Side-chain swaps in a nanobody against a bacterial SH3 protein

An isoleucine on one of the target's strands, within reach of both a nanobody's CDR1 and its framework, marked the site on this gammaproteobacterial SH3 ligand-binding protein.

Target sequence: MWPNTTLPVKAKVLKPYQSAYPKPISFEVGEAVSLGEMDDEYPGWIRVTTADGNTGWAPLKYLVSSGPNDAIATTQYSAQELSAEAGESVELIKQLDGWAWCLDNEGRHGWLPSALLQPI

Starting nanobody: EVQLVESGGGLVRAGGSLRLSCAASLRTLTFSTYLMGWFRQDPGKEREFVAAIVWSNGITSYPDSVKGRFTISKDNARNAVYLQMNNLKPEDTAVYYCAVLGADLLDNSPEDYWGQGTQVTVSS

Computed backbone of the complex, before any changes:
């Protein structure tokens, strides 16, 4: 969405976004996970089950295949999302496959859909 | 950028041993944590995971097909990994690729780097 833009930058939230009541998954480099289906809406995201049985969406780019339905994490990751109001300012830290990892004004980090963000 | 130089491949009889080496050329000091490892590929097939080591803490991973026969190790001073392959079998014949995965050399942009591969051939 904003290739070659120097991050971090500030952005305005264009529409409200409410995080679902998620139990966000996370994993560390080297952690083994099980793979499910690809996300139909956001190509590049895949269903992951961590060793504790929790499931969620994770970037395929943070994983390397270790078997037919298995992978090893190559990058530390949290599926934590932000909730945000229209007009709110956030800091864009990185973006990946239709989502942006952001920092809000309360010091919280989380993902927001890139389509809802406009760099200032 | 990361450049990977593999060596140590060759022809060996079944039951023999080989040691593969892979040195990474690291000019950037932005590394924090990444996975380094070995993969192999037969012509016309998908690349198969062989061994991995987490650079920061040394935790290793292997598939069942090589567990107990192959050992990955690292040398921090040389930015290198090694794959000791013992009790080799004809089904171990493949091109072996070294990889650095999830390396953050460019300010929060983790990337994957692959070597050009080294041939290992195990004869009966």
């Amino acid at each position: 969405m904003w290739p070659n833009t120097t991050l971090p930058v500030k952005a305005k939230v264009l529409k409200p976004y409410q995080s679902a009541y998620p139990k966000p998954i996370s994993f560390e480099v080297g952690e083994a996970v099980s793979l499910g289906e690809m996300d139909d809406e956001y190509p590049g995201w895949i269903r992951v089950t961590t060793a504790d049985g929790n499931t969620g969406w994770a970037p395929l780019k943070y994983l390397v295949s270790s078997g037919p339905n298995d992978a090893i994490a190559t990058t530390q990751y949290s599926a934590q999302e932000l909730s945000a109001e229209a007009g709110e300012s956030v800091e864009l830290i990185k973006q990946l496959d239709g989502w942006a990892w952001c920092l809000d004004n309360e010091g919280r980090h989380g993902w927001l859909p890139s389509a809802l963000l406009q760099p200032i | 950028e990361v450049q990977l130089v593999e060596s140590g491949g060759g022809l060996v009889r079944a039951g023999g041993s080989l040691r593969l080496s892979c040195a990474a050329s690291l000019r950037t000091l932005t590394f924090s944590t990444y996975l380094m490892g070995w993969f192999r590929q037969d012509p016309g097939k998908e690349r198969e995971f062989v061994a991995a080591i987490v650079w920061s803490n040394g935790i290793t991973s292997y598939p069942d097909s090589v567990k107990g026969r192959f050992t990955i190790s690292k040398d921090n001073a040389r930015n290198a990994v090694y794959l000791q392959m013992n009790n080799l079998k004809p089904e171990d014949t493949a091109v072996y690729y070294c990889a650095v995965l999830g390396a953050d050399l460019l300010d929060n942009s983790p990337e994957d780097y692959w070597g050009q591969g080294t041939q290992v051939t195990v004869s009966s």

Nothing here was measured: the structures were computed, and the outcomes came from assessing their interfaces. Numbering runs sequentially along each chain, not by an antibody scheme.

That isoleucine, Ile72, lay against binder Leu35 and Phe49, the latter also meeting target Ser66. Binder Thr33 and Val54 covered target Val29, and binder Phe39 met Val64. From CDR3, Leu101 rested on target Val64 and Thr74, and Pro110 on target Tyr62 and Thr75. Each mutant was built from and compared with the reference, the best design up to that point.

1. Y34V with L35S appeared highly detrimental to predicted binding. In CDR1, Tyr34 had only grazed target Val29, while Leu35 had lain on Ile72. The mutant could not be placed reliably. A small, polar serine would cover isoleucine poorly, though either swap could have been responsible.

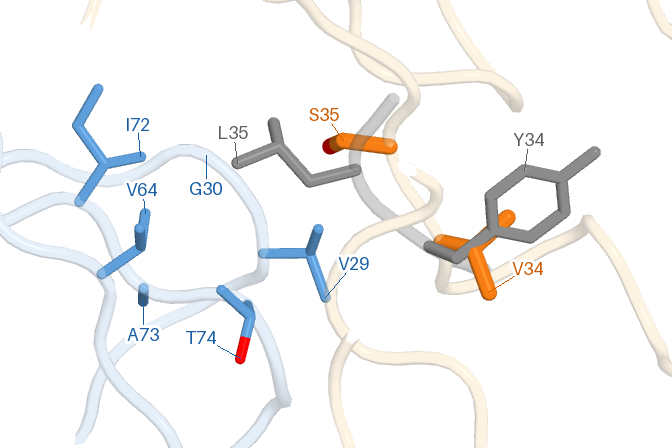
L35S and Y34V overlaid on the earlier pose near target Val29 and Ile72, with old side chains gray, new ones orange and target residues blue. Each close-up shows one of several predicted models, with close polar atoms joined by dashes; the description keeps to bonds found in a majority of the models.

2. Predicted affinity after T33N, L106I and D107E improved, and this mutant became the reference. Asn33 lay against target Val29 just as threonine had, and the two CDR3 positions made no lasting target contact before or after. These contacts did not explain the gain.

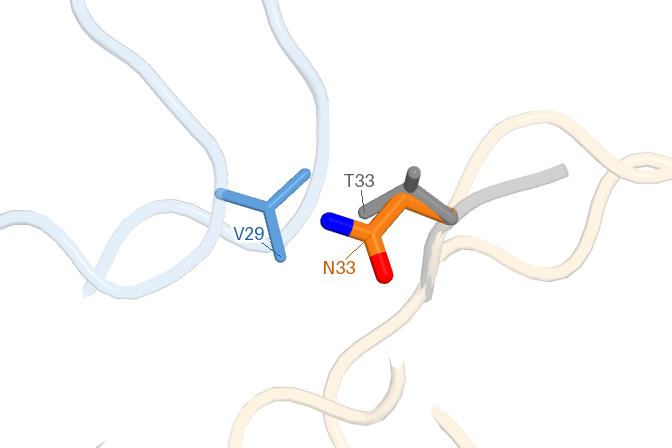
T33N beside target Val29.

3. Computationally, the G102Y mutant bound far less favorably than the reference. Gly102 in CDR3 had skimmed target Thr74 and Thr75, and with tyrosine no dependable pose emerged. The ring may have lacked room, or the loop may have needed glycine's backbone freedom.

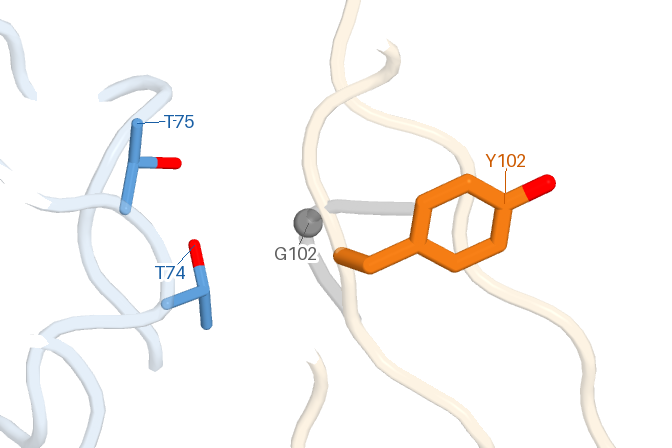
G102Y with target Thr74 and Thr75.

4. The expected effect of V54M on affinity was strongly detrimental. Val54 in CDR2 had sat on target Val29, whereas methionine met target Ile46 and Leu60 in a different pose. Its longer, flexible chain probably fitted the original spot less well than compact valine.

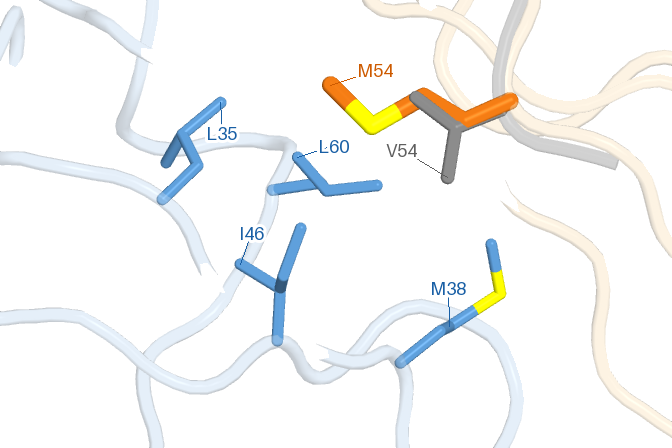
V54M near target Ile46 and Leu60, with the old binder overlaid on the new pose.

5. Against the reference, P110T showed a loss of predicted affinity. Proline had nestled against target Tyr62 and Thr75, but threonine only brushed them. Binder Asn108 also lost a contact that it made with target Lys94 in the reference. Proline stacks well on aromatic rings and stiffens loops, and both properties may have mattered.

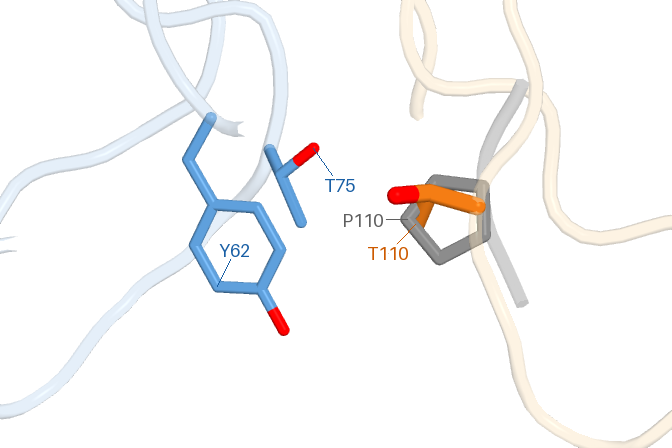
P110T beside target Tyr62 and Thr75.

6. Y34R appeared detrimental to modelled binding. Arginine, like tyrosine, only grazed target Val29, but binder Pro110 lost its packing against target Thr75. Such a distant change suggested that position 34 influenced how the loops sat.

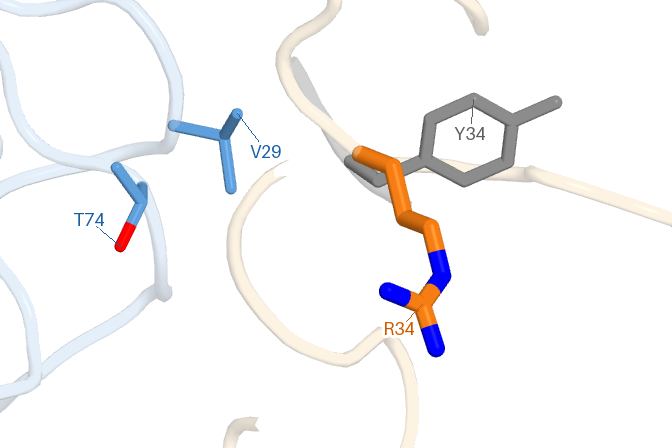
Y34R near target Val29 and Thr74.

7. Predicted affinity after P110F fell sharply. Phenylalanine kept the contact with target Tyr62 but gave up Thr75. Binder Asn108 gained a hydrogen bond to the backbone of target Ile93, which evidently did not compensate. Hydrophobicity alone seemed no substitute for proline's shape.

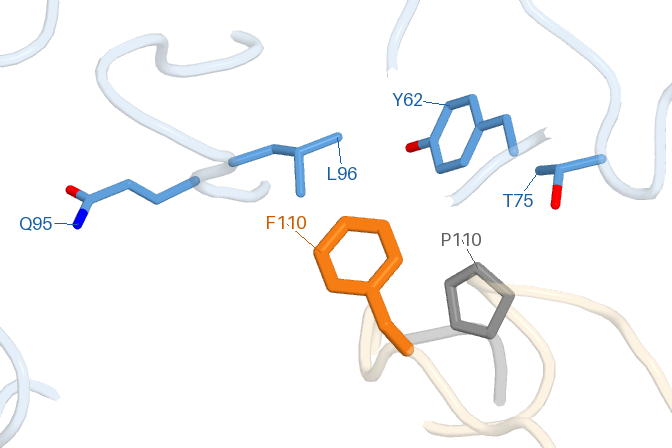
P110F with target Tyr62, Thr75, Gln95 and Leu96.

8. Computationally, the mutant carrying L35F, G102D and N108H bound much less favorably than the reference. The original residues had respectively covered target Ile72, skimmed Thr74 and Thr75, and leaned on Lys94. With all three enlarged, no trustworthy pose was found. Crowding was plausible, but no one swap could be blamed.

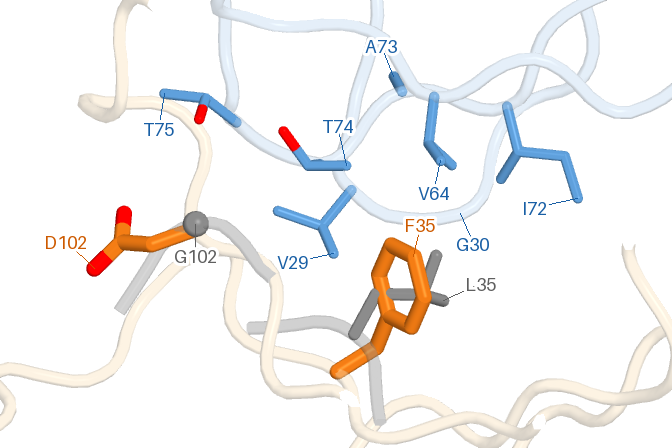
L35F and G102D overlaid on the earlier pose near target Ile72, Thr74 and Thr75.

9. The expected effect of Y34F with S61R was beneficial, and both were carried into a new reference. Ser61 in CDR2 had scarcely reached target Gly30 and Ile72. Arginine hydrogen-bonded to the Gly30 backbone and lay against Ile72, a natural role for a long aliphatic stem ending in hydrogen-bond donors. Phe34 merely brushed target Val29 and now Thr74. Arginine offered the more visible explanation, although neither swap was tested alone.

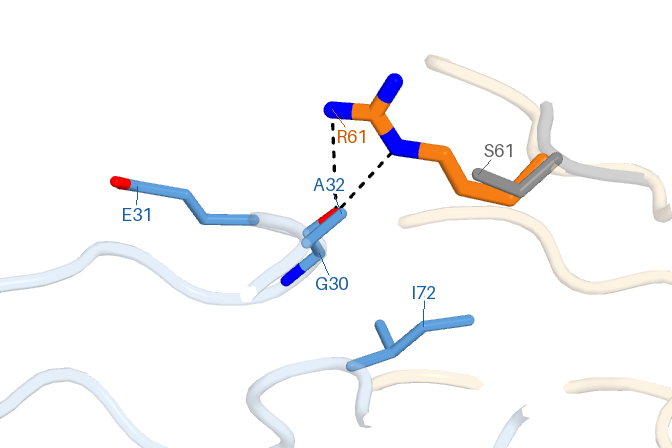
S61R with target Gly30, Glu31, Ala32 and Ile72.

10. Against the reference, F34Y with D112H showed a loss of predicted affinity. The restored tyrosine kept the faint contacts with target Val29 and Thr74. In CDR3, Asp112 had made no persistent contact, while histidine hydrogen-bonded to the backbone of target Lys61 and rested on Thr74. Added contacts thus did not guarantee a gain, and the source of the loss remained unclear.

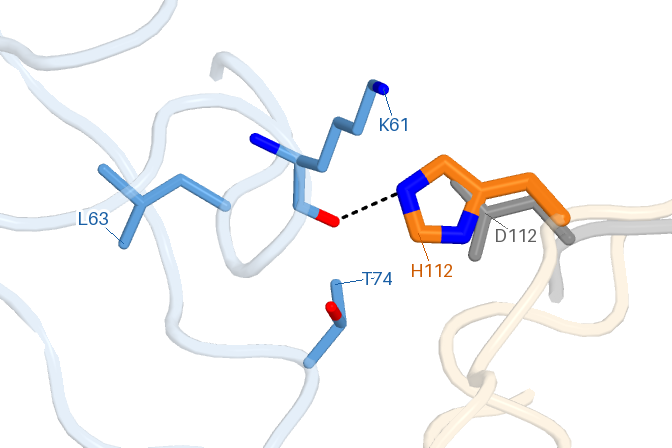
D112H near target Lys61, Leu63 and Thr74.

11. F34L with V54I appeared very detrimental to predicted binding. Leu34 still grazed target Val29 but no longer Thr74, and Ile54 lay on target Gly30 instead of Val29. As with methionine, a larger residue at 54 had left valine's partner, though losing the ring at 34 may also have cost something.

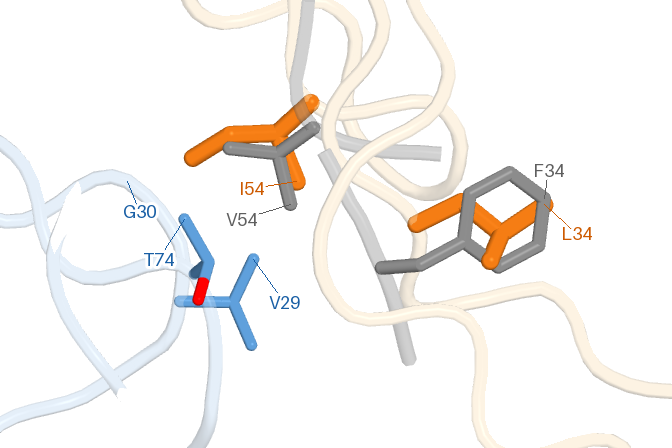
V54I and F34L near target Val29, Gly30 and Thr74.

12. Modelled affinity after L35K and L101F dropped steeply. The leucines had covered target Ile72, Val64 and Thr74, and without them the complex had no convincing pose. Lysine would bring a charge to a largely nonpolar patch and phenylalanine extra bulk, so either could have disrupted it.

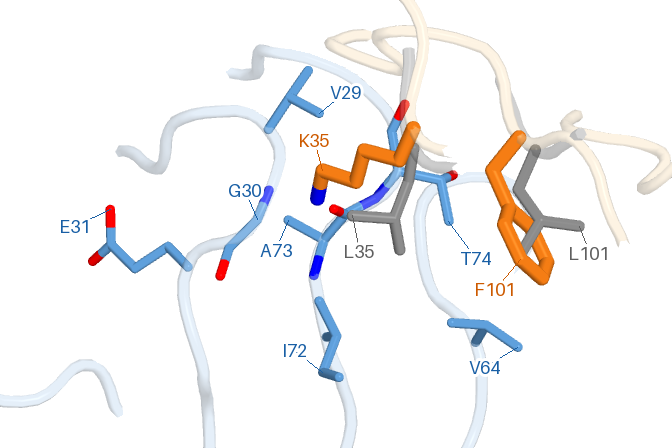
L35K and L101F overlaid on the earlier pose near target Val64, Ile72 and Thr74.

13. Computationally, D104E bound more favorably than the reference and took its place. Neither aspartate nor glutamate at this CDR3 position held a contact with the target. The charge was unchanged, so the extra methylene may have acted on the loop itself, but the interface offered no explanation.

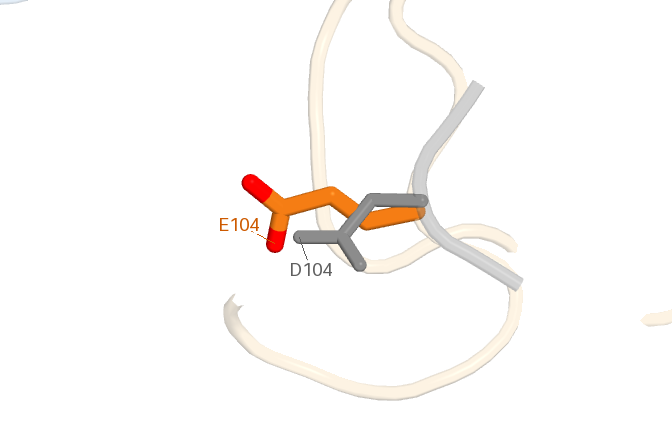
D104E, with no target residue close enough to be drawn.

14. The expected effect of L35I, N108G and P110V was strongly detrimental. Ile35 left target Ile72 for Val29 and Thr74. Asn108 had lain against target Ile93 and Lys94, whereas glycine only brushed Lys94. Val110 held target Tyr62 but not Thr75. Packing had shifted or thinned at every swapped position, so their shares could not be separated.

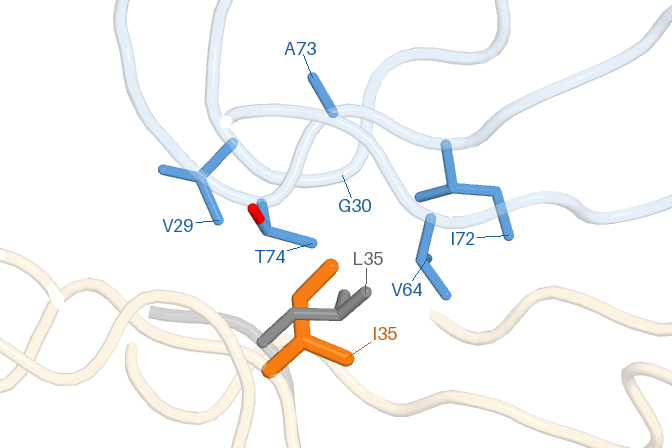
L35I among target Val29, Ile72 and Thr74.

15. Against the reference, L35W showed a large loss of predicted affinity. Where leucine had fitted against target Ile72, tryptophan yielded no reliable pose. This lone swap showed that position 35 mattered in itself, and the indole was probably too large for the space.

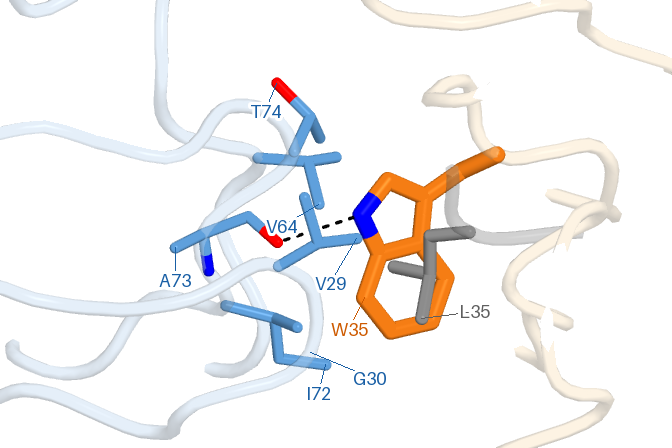
L35W overlaid on the earlier pose near target Val29, Val64 and Ile72.

16. F34S, V54A and P110D together appeared highly detrimental to modelled binding. Ser34 grazed only target Val29, Ala54 still lay on it, and Asp110 lost target Tyr62 while barely reaching Thr75. Binder Leu35 picked up target Thr74, but binder Asn33 and Asn108 came away from Val29 and Lys94 respectively. Stripping nonpolar surface from several places probably loosened the whole fit.

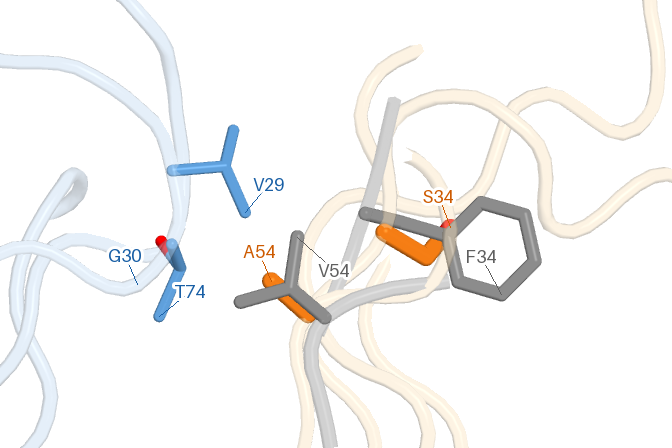
V54A and F34S near target Val29, Gly30 and Thr74.

The best design overall was mutant 13, carrying T33N, Y34F, S61R, D104E, L106I and D107E. It was predicted to bind far better than the starting nanobody, with a confidently modelled interface.

Final nanobody: EVQLVESGGGLVRAGGSLRLSCAASLRTLTFSNFLMGWFRQDPGKEREFVAAIVWSNGITRYPDSVKGRFTISKDNARNAVYLQMNNLKPEDTAVYYCAVLGAELIENSPEDYWGQGTQVTVSS

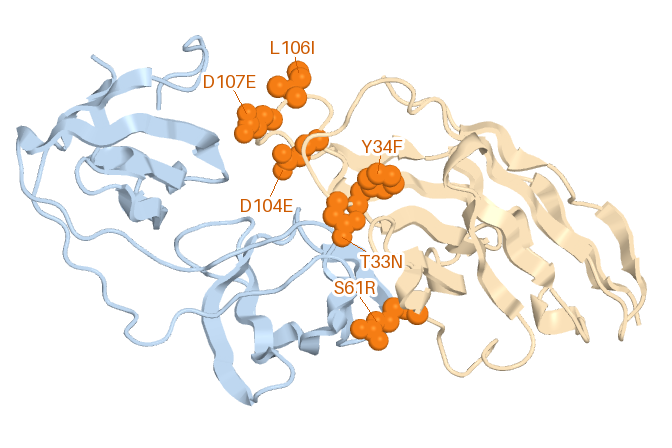
The final complex, with the target pale blue, the binder pale orange and side chains that differ from the start as orange spheres.

The predictions favored closely fitted, mostly nonpolar side chains: binder Leu35 on target Ile72, Val54 on Val29, Leu101 on Val64 and Thr74, and Pro110 on Tyr62 and Thr75. Framework Phe39 and Phe49 added aromatic cover over target Val64, Ser66 and Ile72, though neither was varied. Among polar residues, the favored design had Arg61 reaching the target's Gly30 backbone, Asn33 on Val29 and Asn108 on Ile93 and Lys94. It also kept an aromatic ring at 34 and glycine at 102, and had glutamate at 104, away from the target. The predictions argued against extra bulk at binder positions 35, 54 and 102, arginine at 34, and replacing Pro110, even when a new hydrogen bond came with the swap.